Q: What is the target?

A: The copper chaperone PCu(A)C from Oceanospirillaceae. Its site combines strands bearing histidines and methionines with neighbouring loops and a short helix. All structures and binding effects here are computed, not observed.

Q: The target sequence is MPSFSRFAAPLLASLLCVAGPALAEVTVSDAYARAVPPGQSNSAAFLVIRNDADEAVRLIDAASDSAGVVELHTHSEQDGVLKMRRIDAIEIPGRGEHSLAPGADHLMLIGLTRVLSEGDSIGLSLEFSDGQRLQLDVPVKSIMATMQGMQNGHQHHAE

The starting minibinder is GERARLRELIARFEAWLRGDLDDDDLIRALRELAQLSADVIDNYTLRLLARIVIRSENREIHRIIREIFRRRFGENGEEMFYYVFDQVAAEER

A model of the two together, with the target as the first chain:
Amino acid sequence: MPSFSRFAAPLLASLLCVAGPALAEVTVSDAYARAVPPGQSNSAAFLVIRNDADEAVRLIDAASDSAGVVELHTHSEQDGVLKMRRIDAIEIPGRGEHSLAPGADHLMLIGLTRVLSEGDSIGLSLEFSDGQRLQLDVPVKSIMATMQGMQNGHQHHAE
Amino acid sequence: GERARLRELIARFEAWLRGDLDDDDLIRALRELAQLSADVIDNYTLRLLARIVIRSENREIHRIIREIFRRRFGENGEEMFYYVFDQVAAEER
Repeated sequence: MPSFSRFAAPLLASLLCVAGPALAEVTVSDAYARAVPPGQSNSAAFLVIRNDADEAVRLIDAASDSAGVVELHTHSEQDGVLKMRRIDAIEIPGRGEHSLAPGADHLMLIGLTRVLSEGDSIGLSLEFSDGQRLQLDVPVKSIMATMQGMQNGHQHHAE
Repeated sequence: GERARLRELIARFEAWLRGDLDDDDLIRALRELAQLSADVIDNYTLRLLARIVIRSENREIHRIIREIFRRRFGENGEEMFYYVFDQVAAEER
């Protein structure tokens, strides 16, 4: 080993089993947070998580600089009856991906600390069951002009 | 007019949420709402409908309300339904 003392790996433990990058191969795509009118206390975030490891991994926690709390939620439907509930984890299959989307698993942004307008970005951190952590800048997107109208005077016209 | 009719229907939705109407009366009120011009349905009403979905275990009530959103918002109806549903559900916790 020609390495010196600054080389903090004489045991190479970091190289050996912590080849954690191969274990840490979750990536995120298509992330966005939902724009909401001023005065709304909550929003949601959606994203796709891909897991390149052989074993399943679970998203177990999330946080944002723009919300007091981020919760993991799911929608379920049984015999035409919809339910939404908080869940402790979202599983991403090994060698697969899982989408967080409207009407499905999603992140609830509760107690917004600022207005989420289209064109903004928010910070979002994700924690996984295997110790991986991701820090994301997530764009804020409006659902559509109708949502914009509900908030800014494109009211549905009545009031 | 339709605004006055909407106000009458809103009172029945609120009564159901208080436990003062049964599901059959609610379903009739929802069907009457579905006959109004879709653009008459305001944000207050959409939020009441979402609250009804959260509290109801009746599949016909869920079906009619999702259809009302579809009529109101067209191709965006399902996403608008979940947007309003999620907002109200977060407030109800």

How do I tell their residues apart?

A: Mutated residues are the binder's; their contacts are the target's. Each trial is compared with the parent, the best design so far.

Q: Glu57 forms a salt bridge with Lys83, and Tyr83 lies against Arg34, Val36, Ile143 and Met147. Is predicted binding better after Glu57→Ile and Tyr83→Trp?

A: No, worse. Isoleucine cannot keep the bridge, and tryptophan loses Ile143. Either could matter.

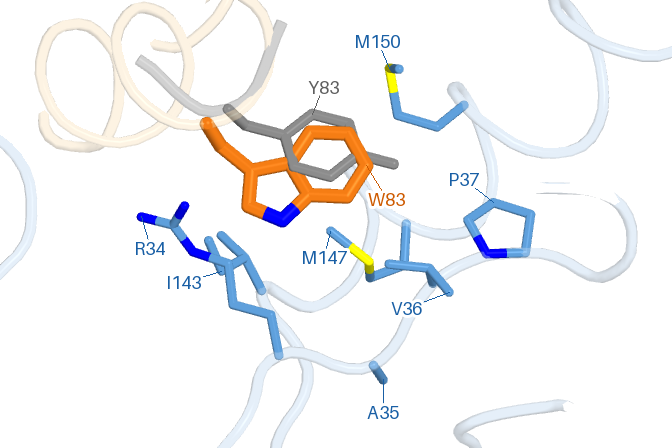
Tyr83→Trp near target Arg34, Val36 and Ile143, with the old side chain gray, the new orange and target residues blue. Only one of the repeated predictions is pictured each time, with dashes for its possible hydrogen bonds; only those that persist from model to model count as bonds in the text.

Q: Asn43 touches Met150; Arg72 grazes His156. What is your estimate for Asn43→Ile with Arg72→Ser?

A: Binding is about preserved, by this estimate, and the parent stays. Isoleucine keeps Met150, while serine has no lasting contact.

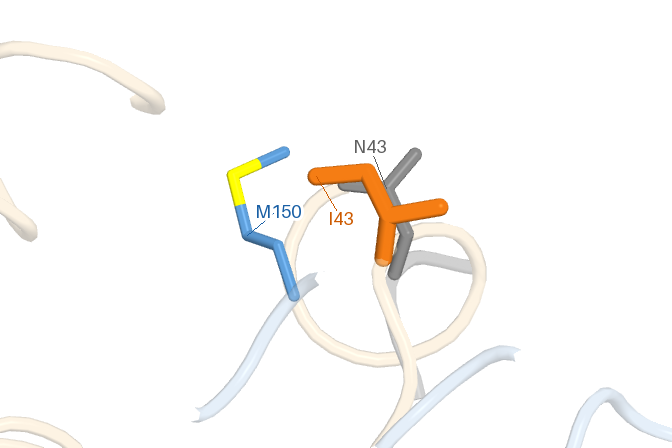
Asn43→Ile beside target Met150.

Q: Asn58 brushes Val81, and Ala89 meets Met84. Do Asn58→Leu and Ala89→Leu make the modelled association less stable?

A: Yes. Both leucines keep the same partners, so the contacts offer little explanation.

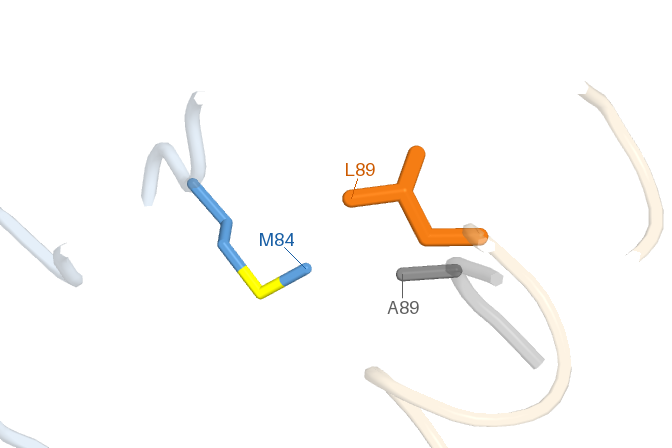
Ala89→Leu beside target Met84.

Q: Tyr82 rests on His75, Pro102 and Gly103; Arg93 pairs with Glu71. Is predicted binding better after Tyr82→Arg and Arg93→Gln?

A: No, far worse, with no reliable placement. Putting charge on a packing surface or removing the salt bridge may be responsible.

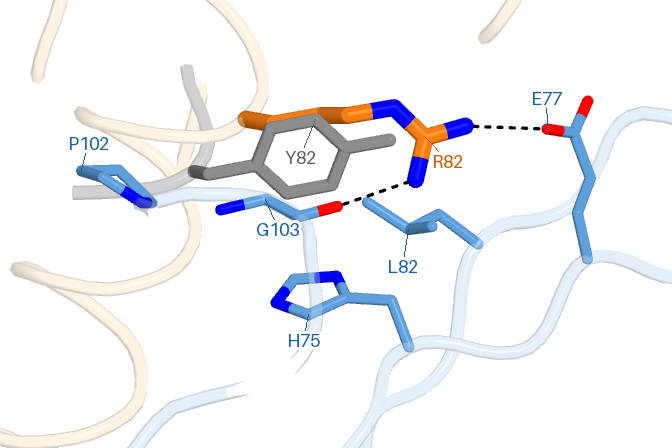
Tyr82→Arg near target His75, Pro102 and Gly103.

Q: Asn76 skims Met144, and Ala90 touches Asn42. Do Asn76→Lys and Ala90→Val strengthen, weaken or preserve binding?

A: They strengthen it, by this estimate, and this becomes the parent. Lysine lies along Ile143, Met144 and Met147, while valine adds Ile110. Both plausibly bury more nonpolar surface.

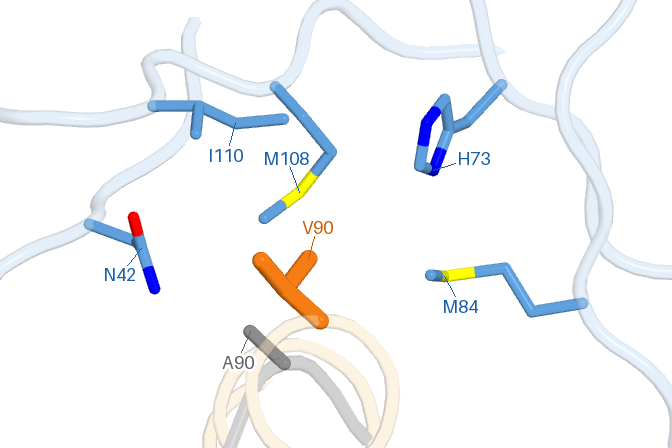
Ala90→Val near target Asn42 and Ile110.

Q: Glu79 now pairs with Arg34 and touches Pro102 and Ile143; Tyr82 covers His75, Pro102 and Gly103. Do Glu79→Val and Tyr82→Met destabilize the predicted complex?

A: Yes. Valine meets Ile143 and Met147, and methionine meets target Leu82 and Gly103. Losing the salt bridge and both Pro102 contacts may outweigh those additions.

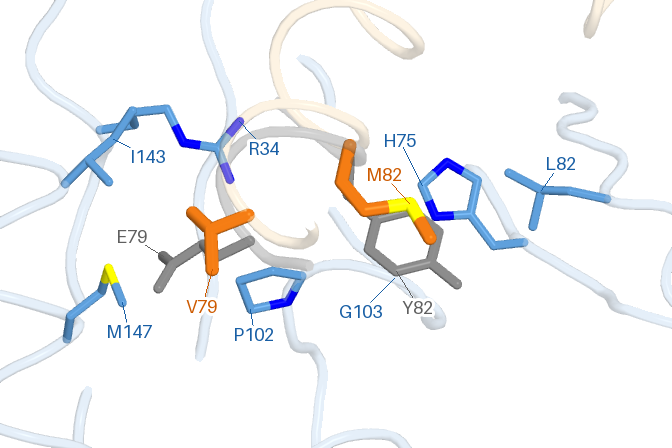
Glu79→Val and Tyr82→Met near target Arg34, Pro102 and Ile143.

Q: Arg47 grazes Gln40, and Arg59 lies on Asp79 and Gly80. Is predicted binding better after Arg47→Ala and Arg59→Ile, with Glu79→Arg and Tyr82→Phe at the positions just described?

A: No, far worse, and no dependable pose emerges. Arginine at 79 might repel target Arg34, but four mutations obscure the cause.

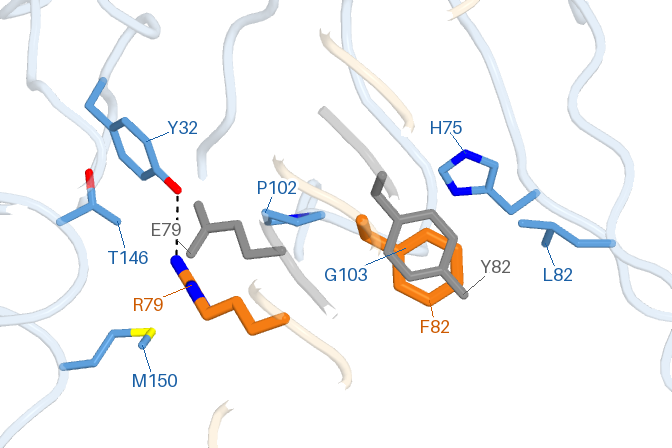
Tyr82→Phe and Glu79→Arg, with target His75, Pro102 and Met150.

Q: Asp86 hydrogen-bonds to His75 and His106 and touches Met84 and Met108; Arg93 pairs with Glu71. What is your estimate for Asp86→Leu with Arg93→Gln?

A: Much weaker predicted binding, in a shifted pose. Leucine meets Phe46, Met84 and His106 but cannot make those hydrogen bonds, and glutamine only brushes His73 and Ile110. Two polar anchors appear lost.

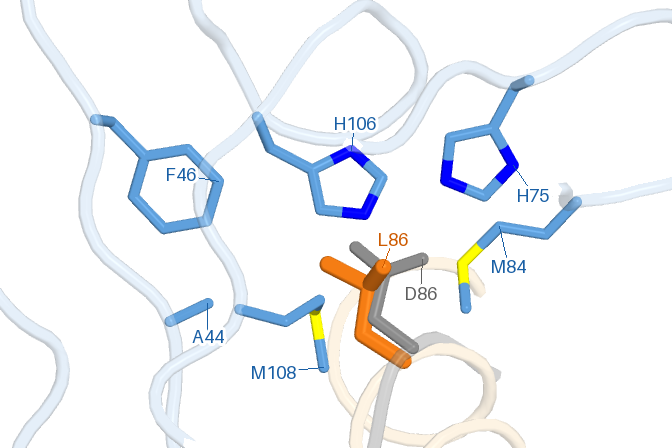
Asp86→Leu near target His75 and His106, with the old binder overlaid on the new pose.

Q: His62 contacts Val81 and target Leu82, hydrogen-bonding to the latter's backbone. Phe73 has no steady partner here, Glu79 pairs with Arg34, and Asp86 holds the histidines. Do His62→Asn, Phe73→Tyr, Glu79→Gln and Asp86→Lys destabilize the modelled complex?

A: Yes, greatly, leaving its arrangement uncertain. Lysine cannot accept hydrogen bonds as aspartate does, though the other mutations may contribute.

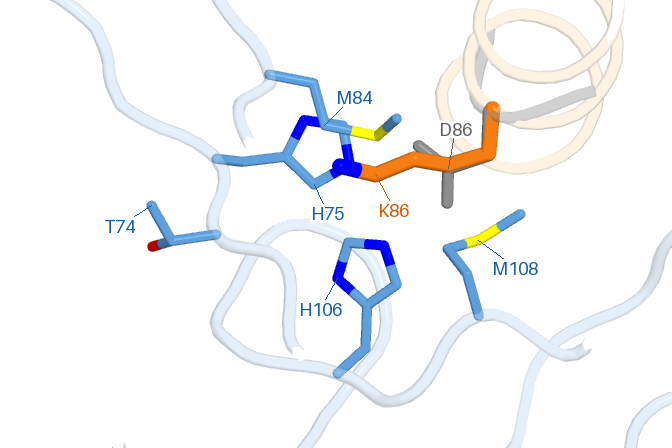
Asp86→Lys near target His75 and His106, with the variant overlaid on the earlier pose.

Q: Asp39, Ile41 and Leu46 lack steady contacts; Tyr82 covers His75, Pro102 and Gly103. Is predicted binding better after Asp39→Ala, Ile41→Val, Leu46→Gln and Tyr82→Leu?

A: Better, yes, and all four carry forward. Leucine keeps Pro102 and Gly103, glutamine grazes Met150, and the other two remain without partners. Binder Phe85 gains target Leu82 and Lys83. Perhaps the smaller leucine lets its helix settle, but its effect is not isolated.

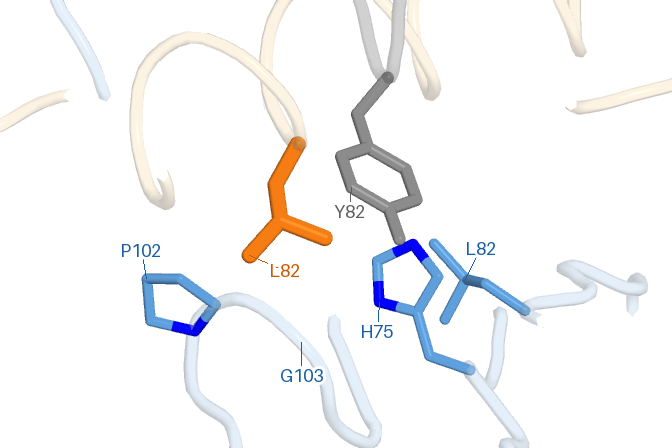
Tyr82→Leu near target Pro102 and Gly103.

Q: Arg72 has no steady partner, Lys76 touches Ile143, Phe81 meets target Leu82, and Phe85 spans His75 and Leu82 through Met84. What do you expect from Arg72→Gln, Lys76→Tyr, Phe81→Leu and Phe85→Trp?

A: Weaker binding, by this estimate. Glutamine skims Met150, tyrosine moves to Ala145 and Thr146, and tryptophan keeps the same partners. Leucine hardly reaches target Leu82, and binder Glu78 nears the like-charged Glu77. Looser packing and repulsion could both contribute.

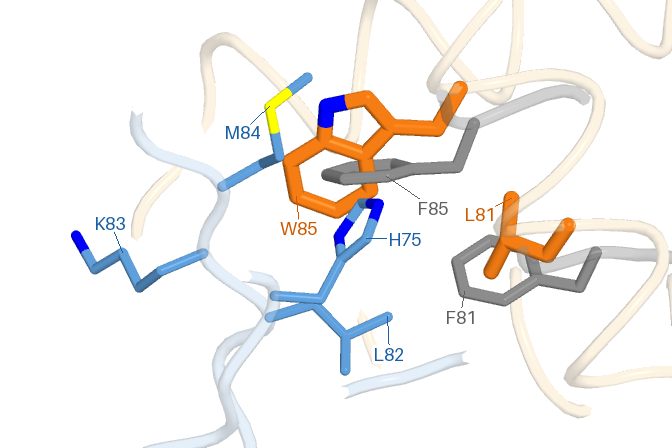
Phe85→Trp and Phe81→Leu near target His75, Leu82 and Met84.

Q: Arg66 pairs with Glu77; Ala89 now just brushes Met84. Do Arg66→Pro and Ala89→Pro make the predicted association less stable?

A: Yes, much less, and the pose moves. The salt bridge disappears, and Pro89 only grazes Asn42. Both prolines sit in helices, whose backbone hydrogen bonding they probably disrupt.

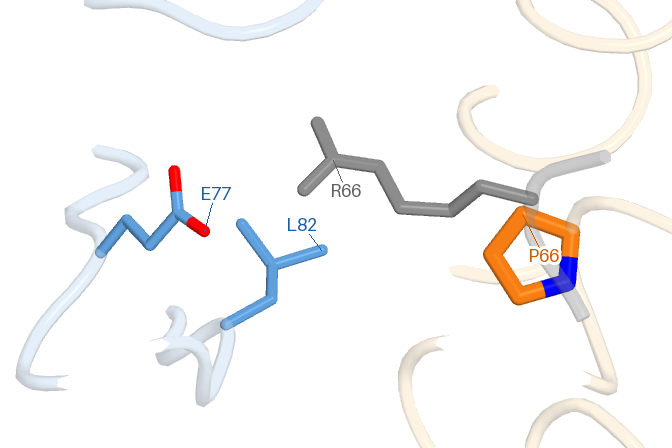
Arg66→Pro near target Glu77 and Leu82.

Q: Arg7 and Arg72 lack steady partners, Glu91 skims Asn42, and Arg93 pairs with Glu71. Is predicted binding better after Arg7→His, Arg72→Val, Glu91→Thr and Arg93→Gln?

A: No, far worse. The binder shifts, and the new residues make glancing contacts at most. Every trial containing Arg93→Gln has fared badly, which implicates the Glu71 bridge without isolating it.

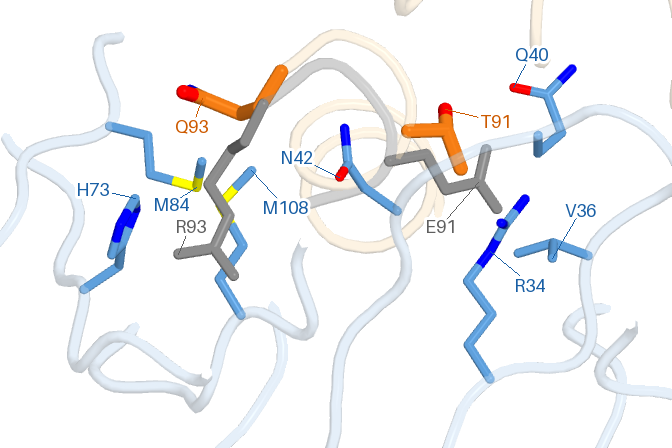
Arg93→Gln and Glu91→Thr near target Asn42 and His73, with the old binder overlaid on the new pose.

Q: Gln46 grazes Met150, and Glu79 rests on Ile143. Do Gln46→Lys and Glu79→Ser strengthen, weaken or preserve binding?

A: They weaken it greatly, by this estimate. Lysine hydrogen-bonds to Gln151, but serine has no stable contact, and in the altered pose binder Asp86 leaves Met84 and Met108. Glutamate's reach or charge may help seat its helix.

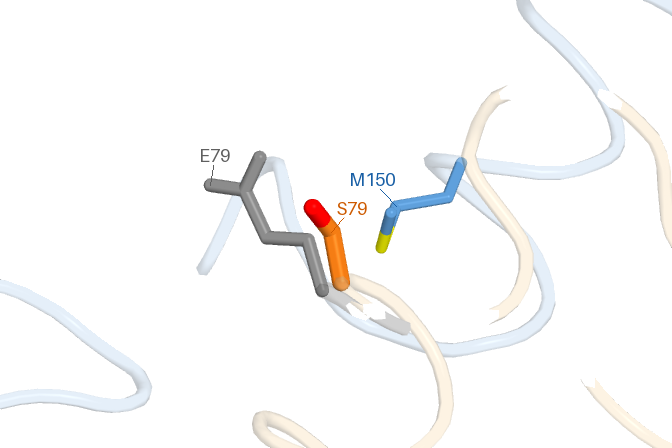
Glu79→Ser with target Met150, the old binder overlaid on the new pose.

Q: Val41 has no steady partner, Lys76 touches Ile143, binder Leu82 covers Pro102 and Gly103, and Val90 meets Ile110. Do Val41→Ile, Lys76→Asp, Leu82→Tyr and Val90→Ala destabilize the modelled complex?

A: Yes. Aspartate trades Ile143 for Met144, tyrosine regains His75 but loses Pro102, and alanine trades Ile110 for Asn42. Reduced nonpolar packing is a plausible cause.

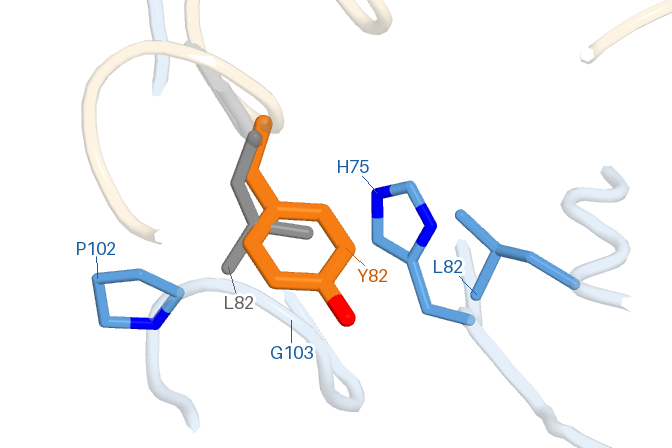
Leu82→Tyr near target His75, Pro102 and Gly103.

Q: Which design is best overall?

A: The one carrying Asp39→Ala, Ile41→Val, Leu46→Gln, Asn76→Lys, Tyr82→Leu and Ala90→Val. It is predicted to bind far better than the start, with a confidently modelled interface.

Its sequence is GERARLRELIARFEAWLRGDLDDDDLIRALRELAQLSAAVVDNYTQRLLARIVIRSENREIHRIIREIFRRRFGEKGEEMFLYVFDQVAVEER

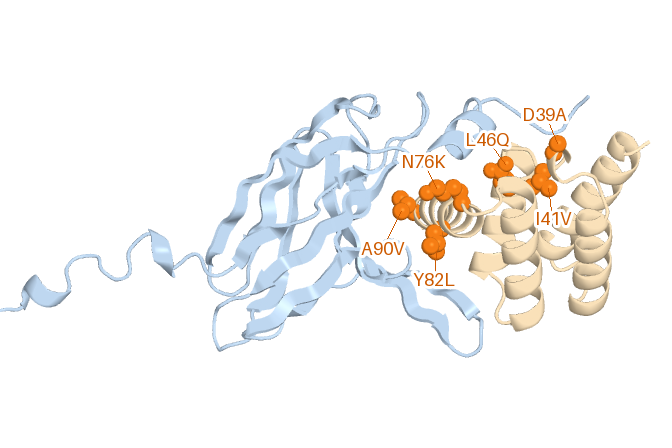
The final complex, with the target pale blue, the binder pale orange and side chains changed from the start as orange spheres.

Q: What does this target want from a binder?

A: The predictions favor a fifth helix that mixes nonpolar packing with polar anchors. Long side chains, Lys76, Glu79 and Met80, cover target Ile143. Binder Leu82 fits Pro102 and Gly103, and Val90 reaches Ile110. Among the aromatics, Phe81 meets target Leu82, Tyr83 meets Arg34 and Val36, and Phe85 spans His75 and Met84.

They also favor keeping Asp86 hydrogen-bonded to target His75, and His62 to the backbone of target Leu82. Salt bridges run from binder Glu57, Arg66 and Arg93 to target Lys83, Glu77 and Glu71, respectively.

They disfavor helical prolines, tryptophan at 83 or 85, positive charge at 79, 82 or 86, and replacing Glu79, Asp86 or Arg93. Because mutations always come in groups, each individual preference remains an inference.